Researcher: The target is a DUF3263 domain-containing protein from an unclassified Rhodococcus, possibly just one domain of it. The site is a helical surface, and the binder is a nanobody, numbered sequentially along its chain.

Target: MLLKSDRAILDFALKWLPWGGGSDEDIMVGFGLSAVQFYSRLQAFLDSGARPQDLNETNVVELYRLCNSHLAQVRRLRK

Starting binder: DVQLVESGGGLVQAGGSLGLSCAASGTTISTADMGWYRQAPGKQREMVATSLSNGYTVYADSAKGRFTISRDNAKNTVYLQMNSLKPEDTAVYYCNYAVIGRGGRYEDYWGQGTQVTVSS

Modeller: Every structure here is computed, and every statement about binding is inferred from those structures, with nothing measured. In the starting model, the binder's CDR2 and nearby framework cover target Asp47, Glu57, Val61 and Tyr64, while CDR1 and CDR3 meet target Arg65, Asn68 and Ser69. The starting design is the first running best.

Researcher: What does Tyr106His do in the binder's CDR3?

Modeller: Predicted affinity decreases. Tyr106 rests against target Arg65 and Asn68 and hydrogen-bonds to Asn68. With histidine, the complex cannot be placed reliably, perhaps because the smaller ring cannot span both residues.

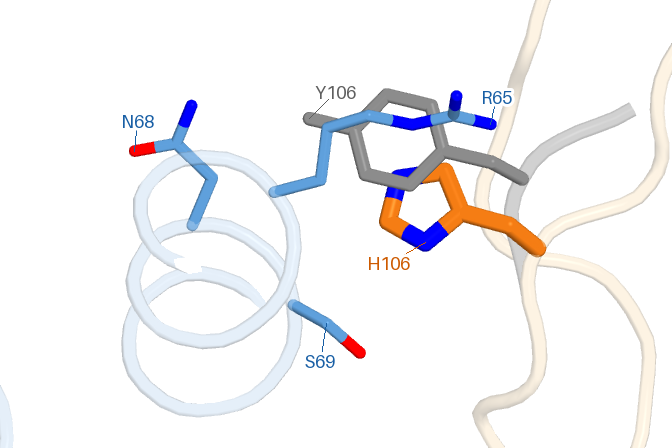
Tyr106His beside target Arg65, Asn68 and Ser69, with the old side chain gray, the new one orange and target residues blue. The close-ups each come from a single predicted structure, whose polar contacts are dashed; a bond that most other predictions lack is treated as absent in the text.

Researcher: And Thr50Arg in CDR2 together with Tyr106Asp?

Modeller: Predicted affinity decreases sharply, and no dependable binding mode emerges. Arginine puts a long, charged chain where Thr50 touches the hydrophobic target Val61, and aspartate removes the ring at 106. Either could be responsible.

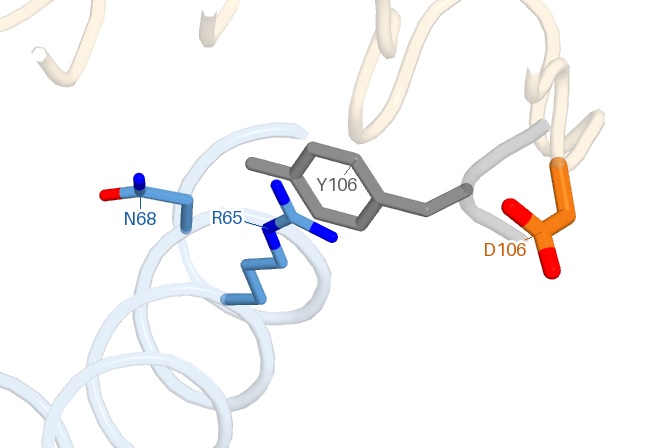
Tyr106Asp near target Arg65 and Asn68, overlaid on the earlier design's pose.

Researcher: What about Asp33Thr in CDR1 with Ser53Gln in CDR2?

Modeller: There is a large decrease in predicted affinity, and the pose becomes uncertain. Asp33 forms a salt bridge with target Arg65, which threonine cannot. Ser53 has no consistent contact, but the pair leaves the cause open.

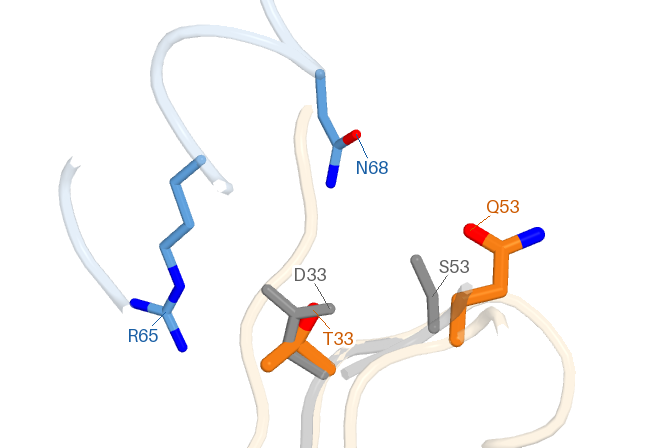
Asp33Thr and Ser53Gln near target Arg65 and Asn68, overlaid on the earlier design's pose.

Researcher: How does Asp108Asn in CDR3 fare?

Modeller: Predicted affinity is essentially unchanged. Asp108 also pairs with target Arg65, whereas the neutral asparagine only grazes it. This salt bridge seems dispensable, and the running best keeps aspartate.

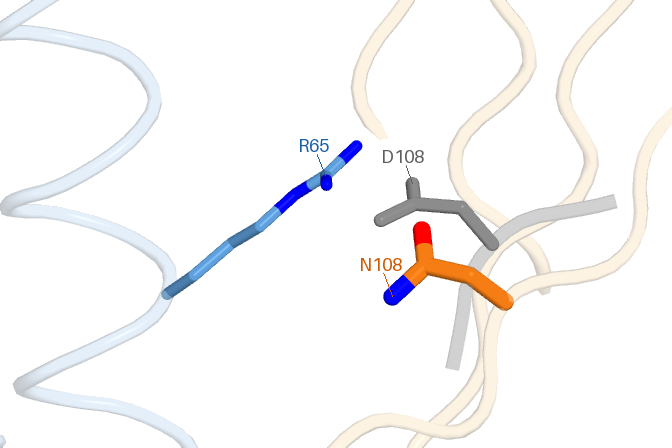
Asp108Asn beside target Arg65.

Researcher: And Tyr59Leu in CDR2?

Modeller: Predicted affinity holds about steady. Both side chains merely brush target Glu57, so there is little contact to gain or lose. Tyr59 stays.

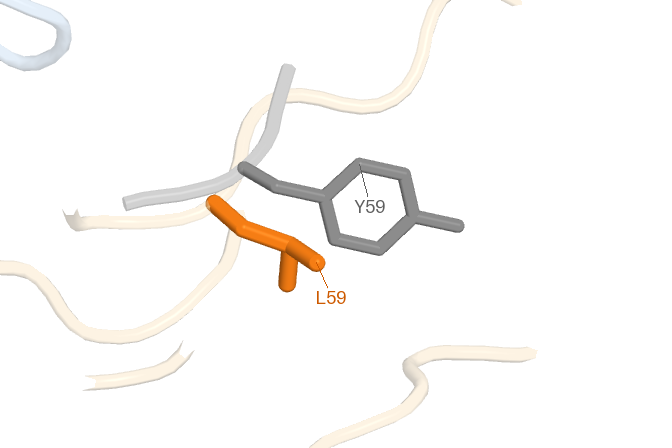
Tyr59Leu, with no target residue close enough to draw.

Researcher: What happens with Asp33Ile?

Modeller: Predicted affinity decreases steeply, with no trustworthy pose. This mutation comes alone, so position 33 matters in this design. Isoleucine gives up the charge pairing with target Arg65 and adds branched, nonpolar bulk, and either may hurt.

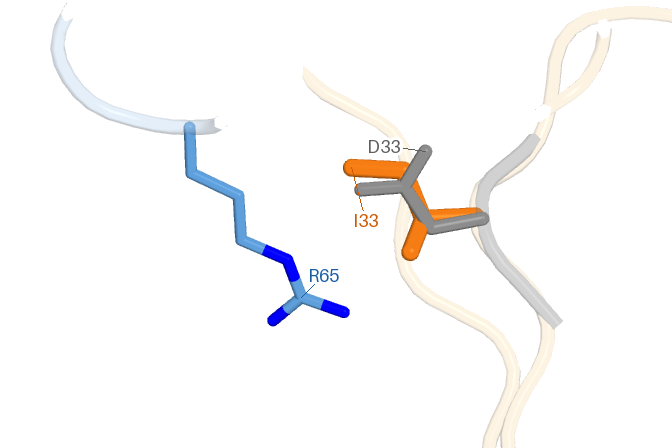
Asp33Ile near target Arg65, overlaid on the earlier design's pose.

Researcher: What about Tyr56Arg in CDR2?

Modeller: Predicted affinity increases, making this the running best. Tyr56 lies against target Asp47 and Tyr64 and hydrogen-bonds to Asp47. Arginine keeps that packing, forms a salt bridge with Asp47, and hydrogen-bonds to its backbone and to Tyr64. These gains apparently outweigh the like charge of target Arg51 nearby.

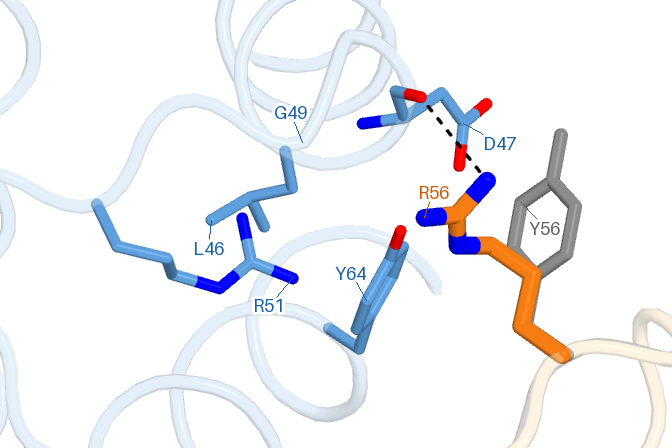
Tyr56Arg among target Leu46, Asp47, Gly49, Arg51 and Tyr64.

Researcher: With Arg56 in place, what does Tyr106Gln do?

Modeller: It decreases predicted affinity. Glutamine still touches target Arg65 but loses the hydrogen bond to Asn68. Binder Ile100 and Gly104 also let go of target Asn68 and Ser69, although Arg56 gains target Gln43. The tyrosine may help seat the whole CDR3 loop.

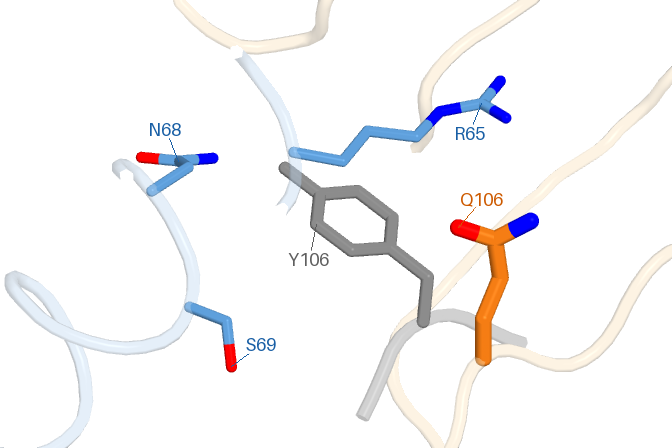
Tyr106Gln beside target Arg65, Asn68 and Ser69.

Researcher: And Arg56Gly?

Modeller: Predicted affinity decreases. Without a side chain, position 56 loses its salt bridge, hydrogen bonds and packing around target Asp47 and Tyr64. A new contact between binder Ile100 and target Ala72 does not appear to compensate.

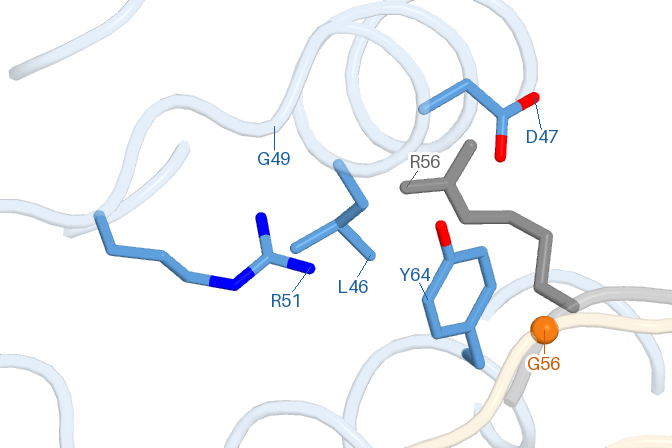
Arg56Gly among target Leu46, Asp47, Gly49, Arg51 and Tyr64.

Researcher: How about Ile100Leu in CDR3?

Modeller: Predicted affinity increases, and the running best takes on Leu100. Isoleucine touches target Asn68, while leucine reaches Ser69 too, and binder Asp33 settles against target Arg65. Leucine is the same size but branches farther from the backbone, which probably fits this helix better.

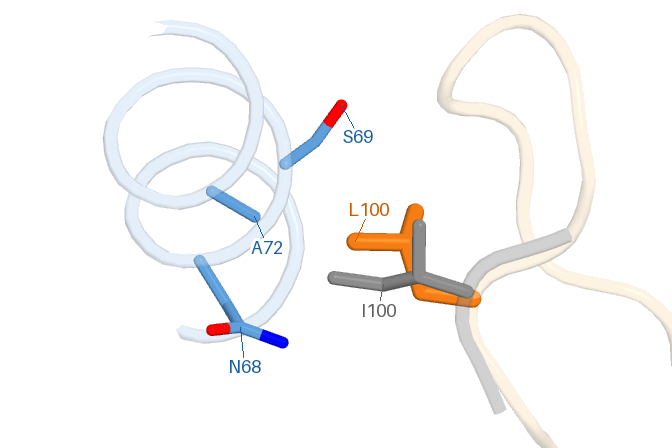
Ile100Leu beside target Asn68, Ser69 and Ala72.

Researcher: What comes of Leu100Phe with Tyr106Phe?

Modeller: A large decrease in predicted affinity follows, and the binder has no convincing placement. Position 100 becomes bulkier against target Asn68 and Ser69, while 106 loses the hydroxyl available for bonding to Asn68. Crowding and the lost bond are both plausible causes.

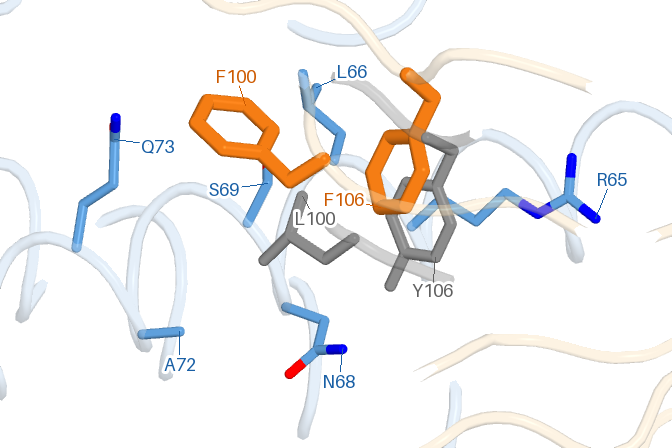
Tyr106Phe and Leu100Phe near target Arg65, Leu66, Asn68, Ser69, Ala72 and Gln73.

Researcher: And Leu52Val in CDR2 with Gly104Arg in CDR3?

Modeller: Predicted affinity decreases. Valine still meets target Tyr64, as leucine does. Arg104 trades glycine's backbone hydrogen bond to target Ser69 for contact with Gln73, and brings positive charge near target Arg76. Binder Asp33 also loses its packing against target Arg65. Repulsion may contribute, but neither mutation is isolated.

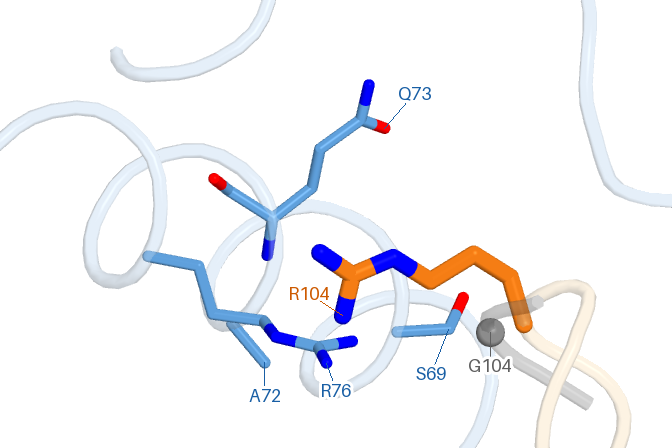
Gly104Arg near target Ser69, Ala72, Gln73 and Arg76.

Researcher: What about Asn54Ser in CDR2 with Gly103Ser in CDR3?

Modeller: Predicted affinity increases, and both serines join the running best. The contacts do not explain it: Asn54 only skims target Tyr64, Gly103 has no lasting contact, and neither serine engages the target consistently.

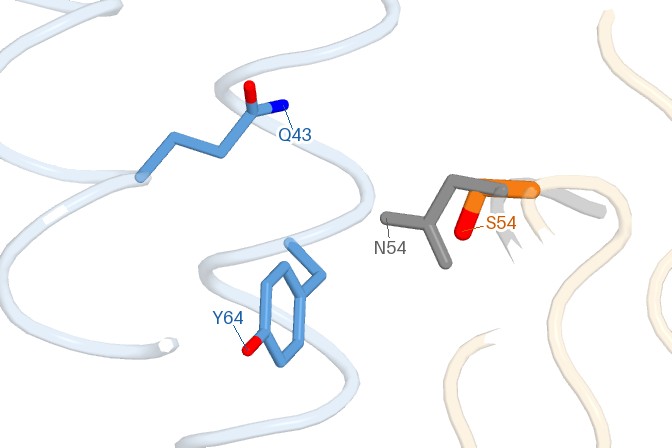
Asn54Ser near target Gln43 and Tyr64.

Researcher: How do Ser30Arg in CDR1 and Leu52Phe fare?

Modeller: Together they increase predicted affinity and are carried forward. Position 30 has no steady partner either way. Leu52 touches target Tyr64, while the broader phenylalanine covers Val61 as well. Binder Met47 gains target Val61 and Tyr106 packs against target Asn68, though Asp33 loses its contacts with target Arg65. Better hydrophobic coverage is a reasonable explanation, but Arg30 may share the credit.

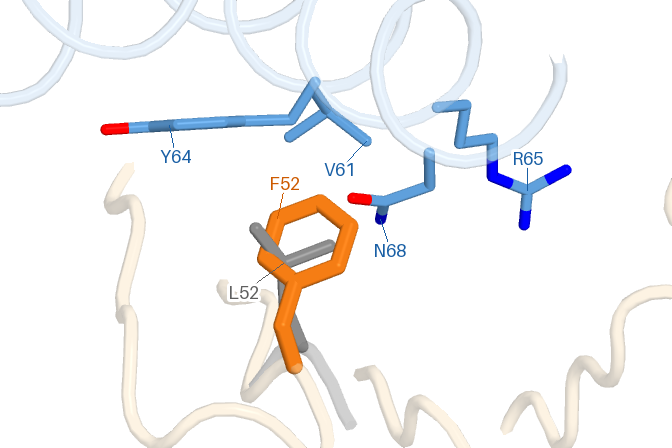
Leu52Phe beside target Val61, Tyr64, Arg65 and Asn68.

Researcher: What does Tyr106Ala do on that design?

Modeller: Predicted affinity decreases greatly, and the model no longer settles on a pose. A methyl group can replace neither the ring's packing against target Arg65 and Asn68 nor the hydrogen bond to Asn68.

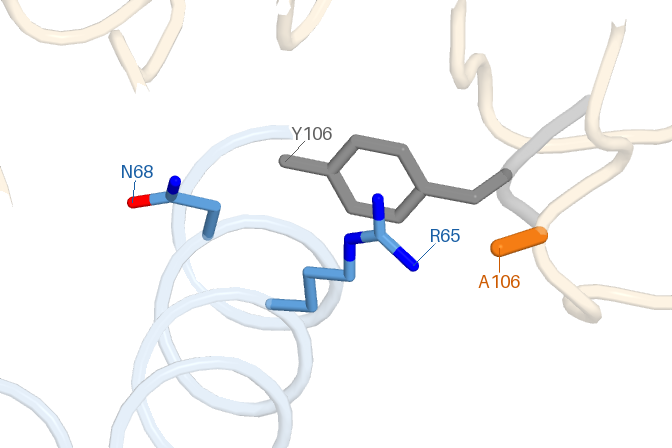
Tyr106Ala near target Arg65 and Asn68.

Researcher: And Arg56Tyr?

Modeller: Restoring the original residue brings a large decrease in predicted affinity. In the running best, Arg56 hydrogen-bonds to target Gln43, forms a salt bridge with Asp47, and lies against both and Tyr64. Tyrosine keeps only the Tyr64 contact, which binder Val58 loses. The design seems to have come to rely on arginine's reach and charge.

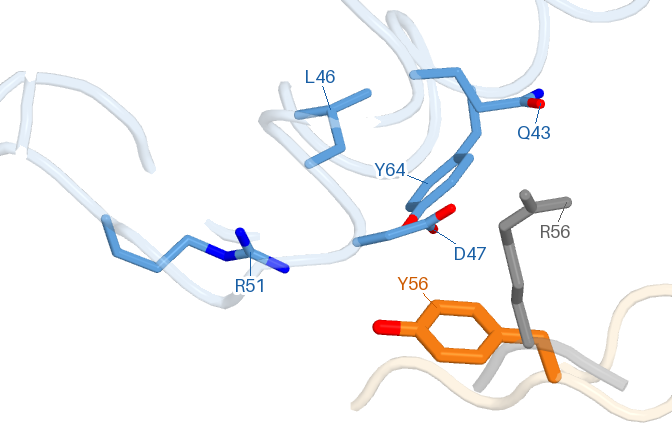
Arg56Tyr among target Gln43, Leu46, Asp47, Arg51 and Tyr64.

Researcher: What about Ser103Arg?

Modeller: Predicted affinity stays much the same. Ser103 now just grazes target Gln73, and arginine finds no regular partner, so its charge probably faces solvent. The running best retains serine.

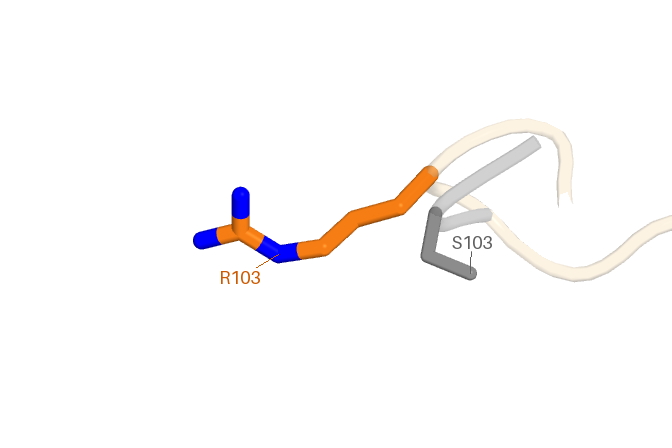
Ser103Arg, with no target residue near enough to show.

Researcher: And Thr50Ile with Arg56Lys?

Modeller: Predicted affinity decreases by a wide margin. Isoleucine touches target Val61 as threonine does. Lysine preserves the salt bridge to target Asp47 but loses Gln43 and Tyr64, and binder Tyr106 stops packing against target Asn68. Charge alone may not replace arginine's flat, hydrogen-bonding tip, though Ile50 could also be at fault.

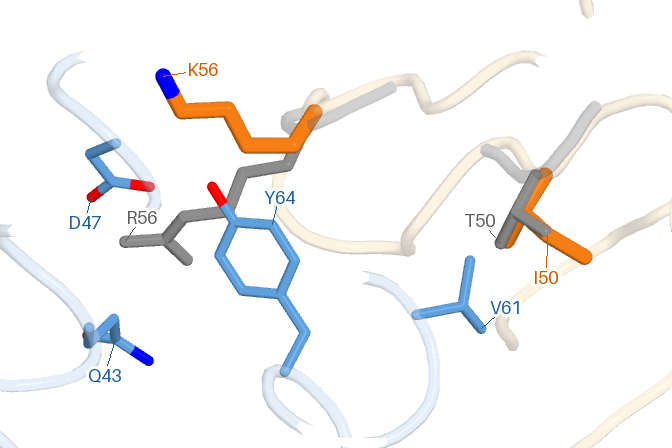
Arg56Lys and Thr50Ile near target Gln43, Asp47, Val61 and Tyr64.

Researcher: What happens with Asp33Asn and Ser103Thr?

Modeller: Predicted affinity decreases heavily, and the pose is unreliable. Asp33 and Ser103 make only glancing contact, with target Asn68 and Gln73 respectively, so direct contacts do not explain this. The earlier results at 33 suggest that aspartate has a role, but the pair cannot establish it.

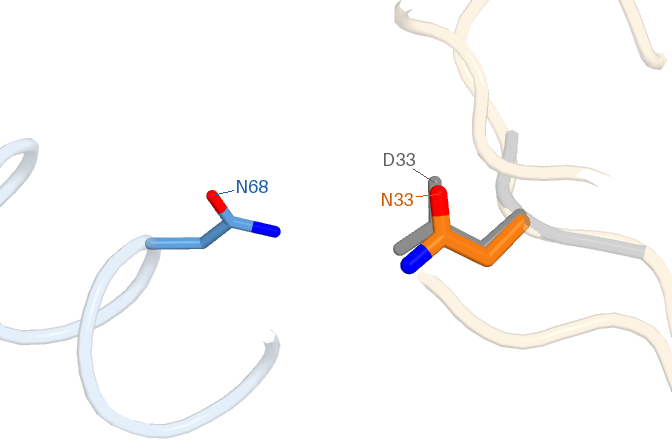
Asp33Asn near target Asn68, overlaid on the earlier design's pose.

Researcher: Which design is best overall?

Modeller: The one carrying Ser30Arg, Leu52Phe, Asn54Ser, Tyr56Arg, Ile100Leu and Gly103Ser. Its predicted affinity is far above that of the start, and its interface is modelled with confidence.

Final binder: DVQLVESGGGLVQAGGSLGLSCAASGTTIRTADMGWYRQAPGKQREMVATSFSSGRTVYADSAKGRFTISRDNAKNTVYLQMNSLKPEDTAVYYCNYAVLGRSGRYEDYWGQGTQVTVSS

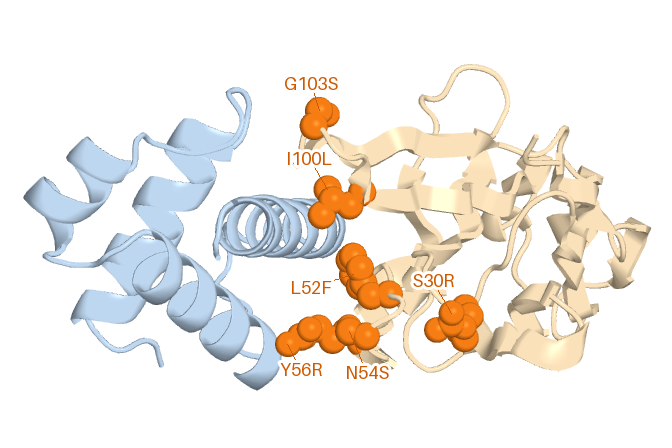
The final complex, with the target pale blue, the binder pale orange and side chains that differ from the start as orange spheres.

Researcher: So what does this target want from a binder?

Modeller: The predictions favor arginine at binder position 56, pairing with target Asp47 while reaching Gln43 and Tyr64. Beside it, binder Met47, Thr50, Phe52 and Val58 give largely nonpolar cover to the patch around target Val61 and Tyr64, and binder Lys64 pairs with target Glu57.

In CDR3, they favor tyrosine at 106, with a ring against target Arg65 and a hydrogen bond to Asn68. Leucine at 100 fits against target Asn68 and Ser69, and glycine at 104 bonds to Ser69 through its backbone. Binder Asp33 is worth keeping even without its salt bridge, since every variant replacing it has much lower predicted affinity. Positions 59, 103 and 108 look more tolerant.

The predictions argue most clearly against replacing Arg56, Tyr106 or Asp33. On weaker evidence from paired mutations, they also discourage larger side chains at 50 and 100, and positive charge at 104 near target Arg76.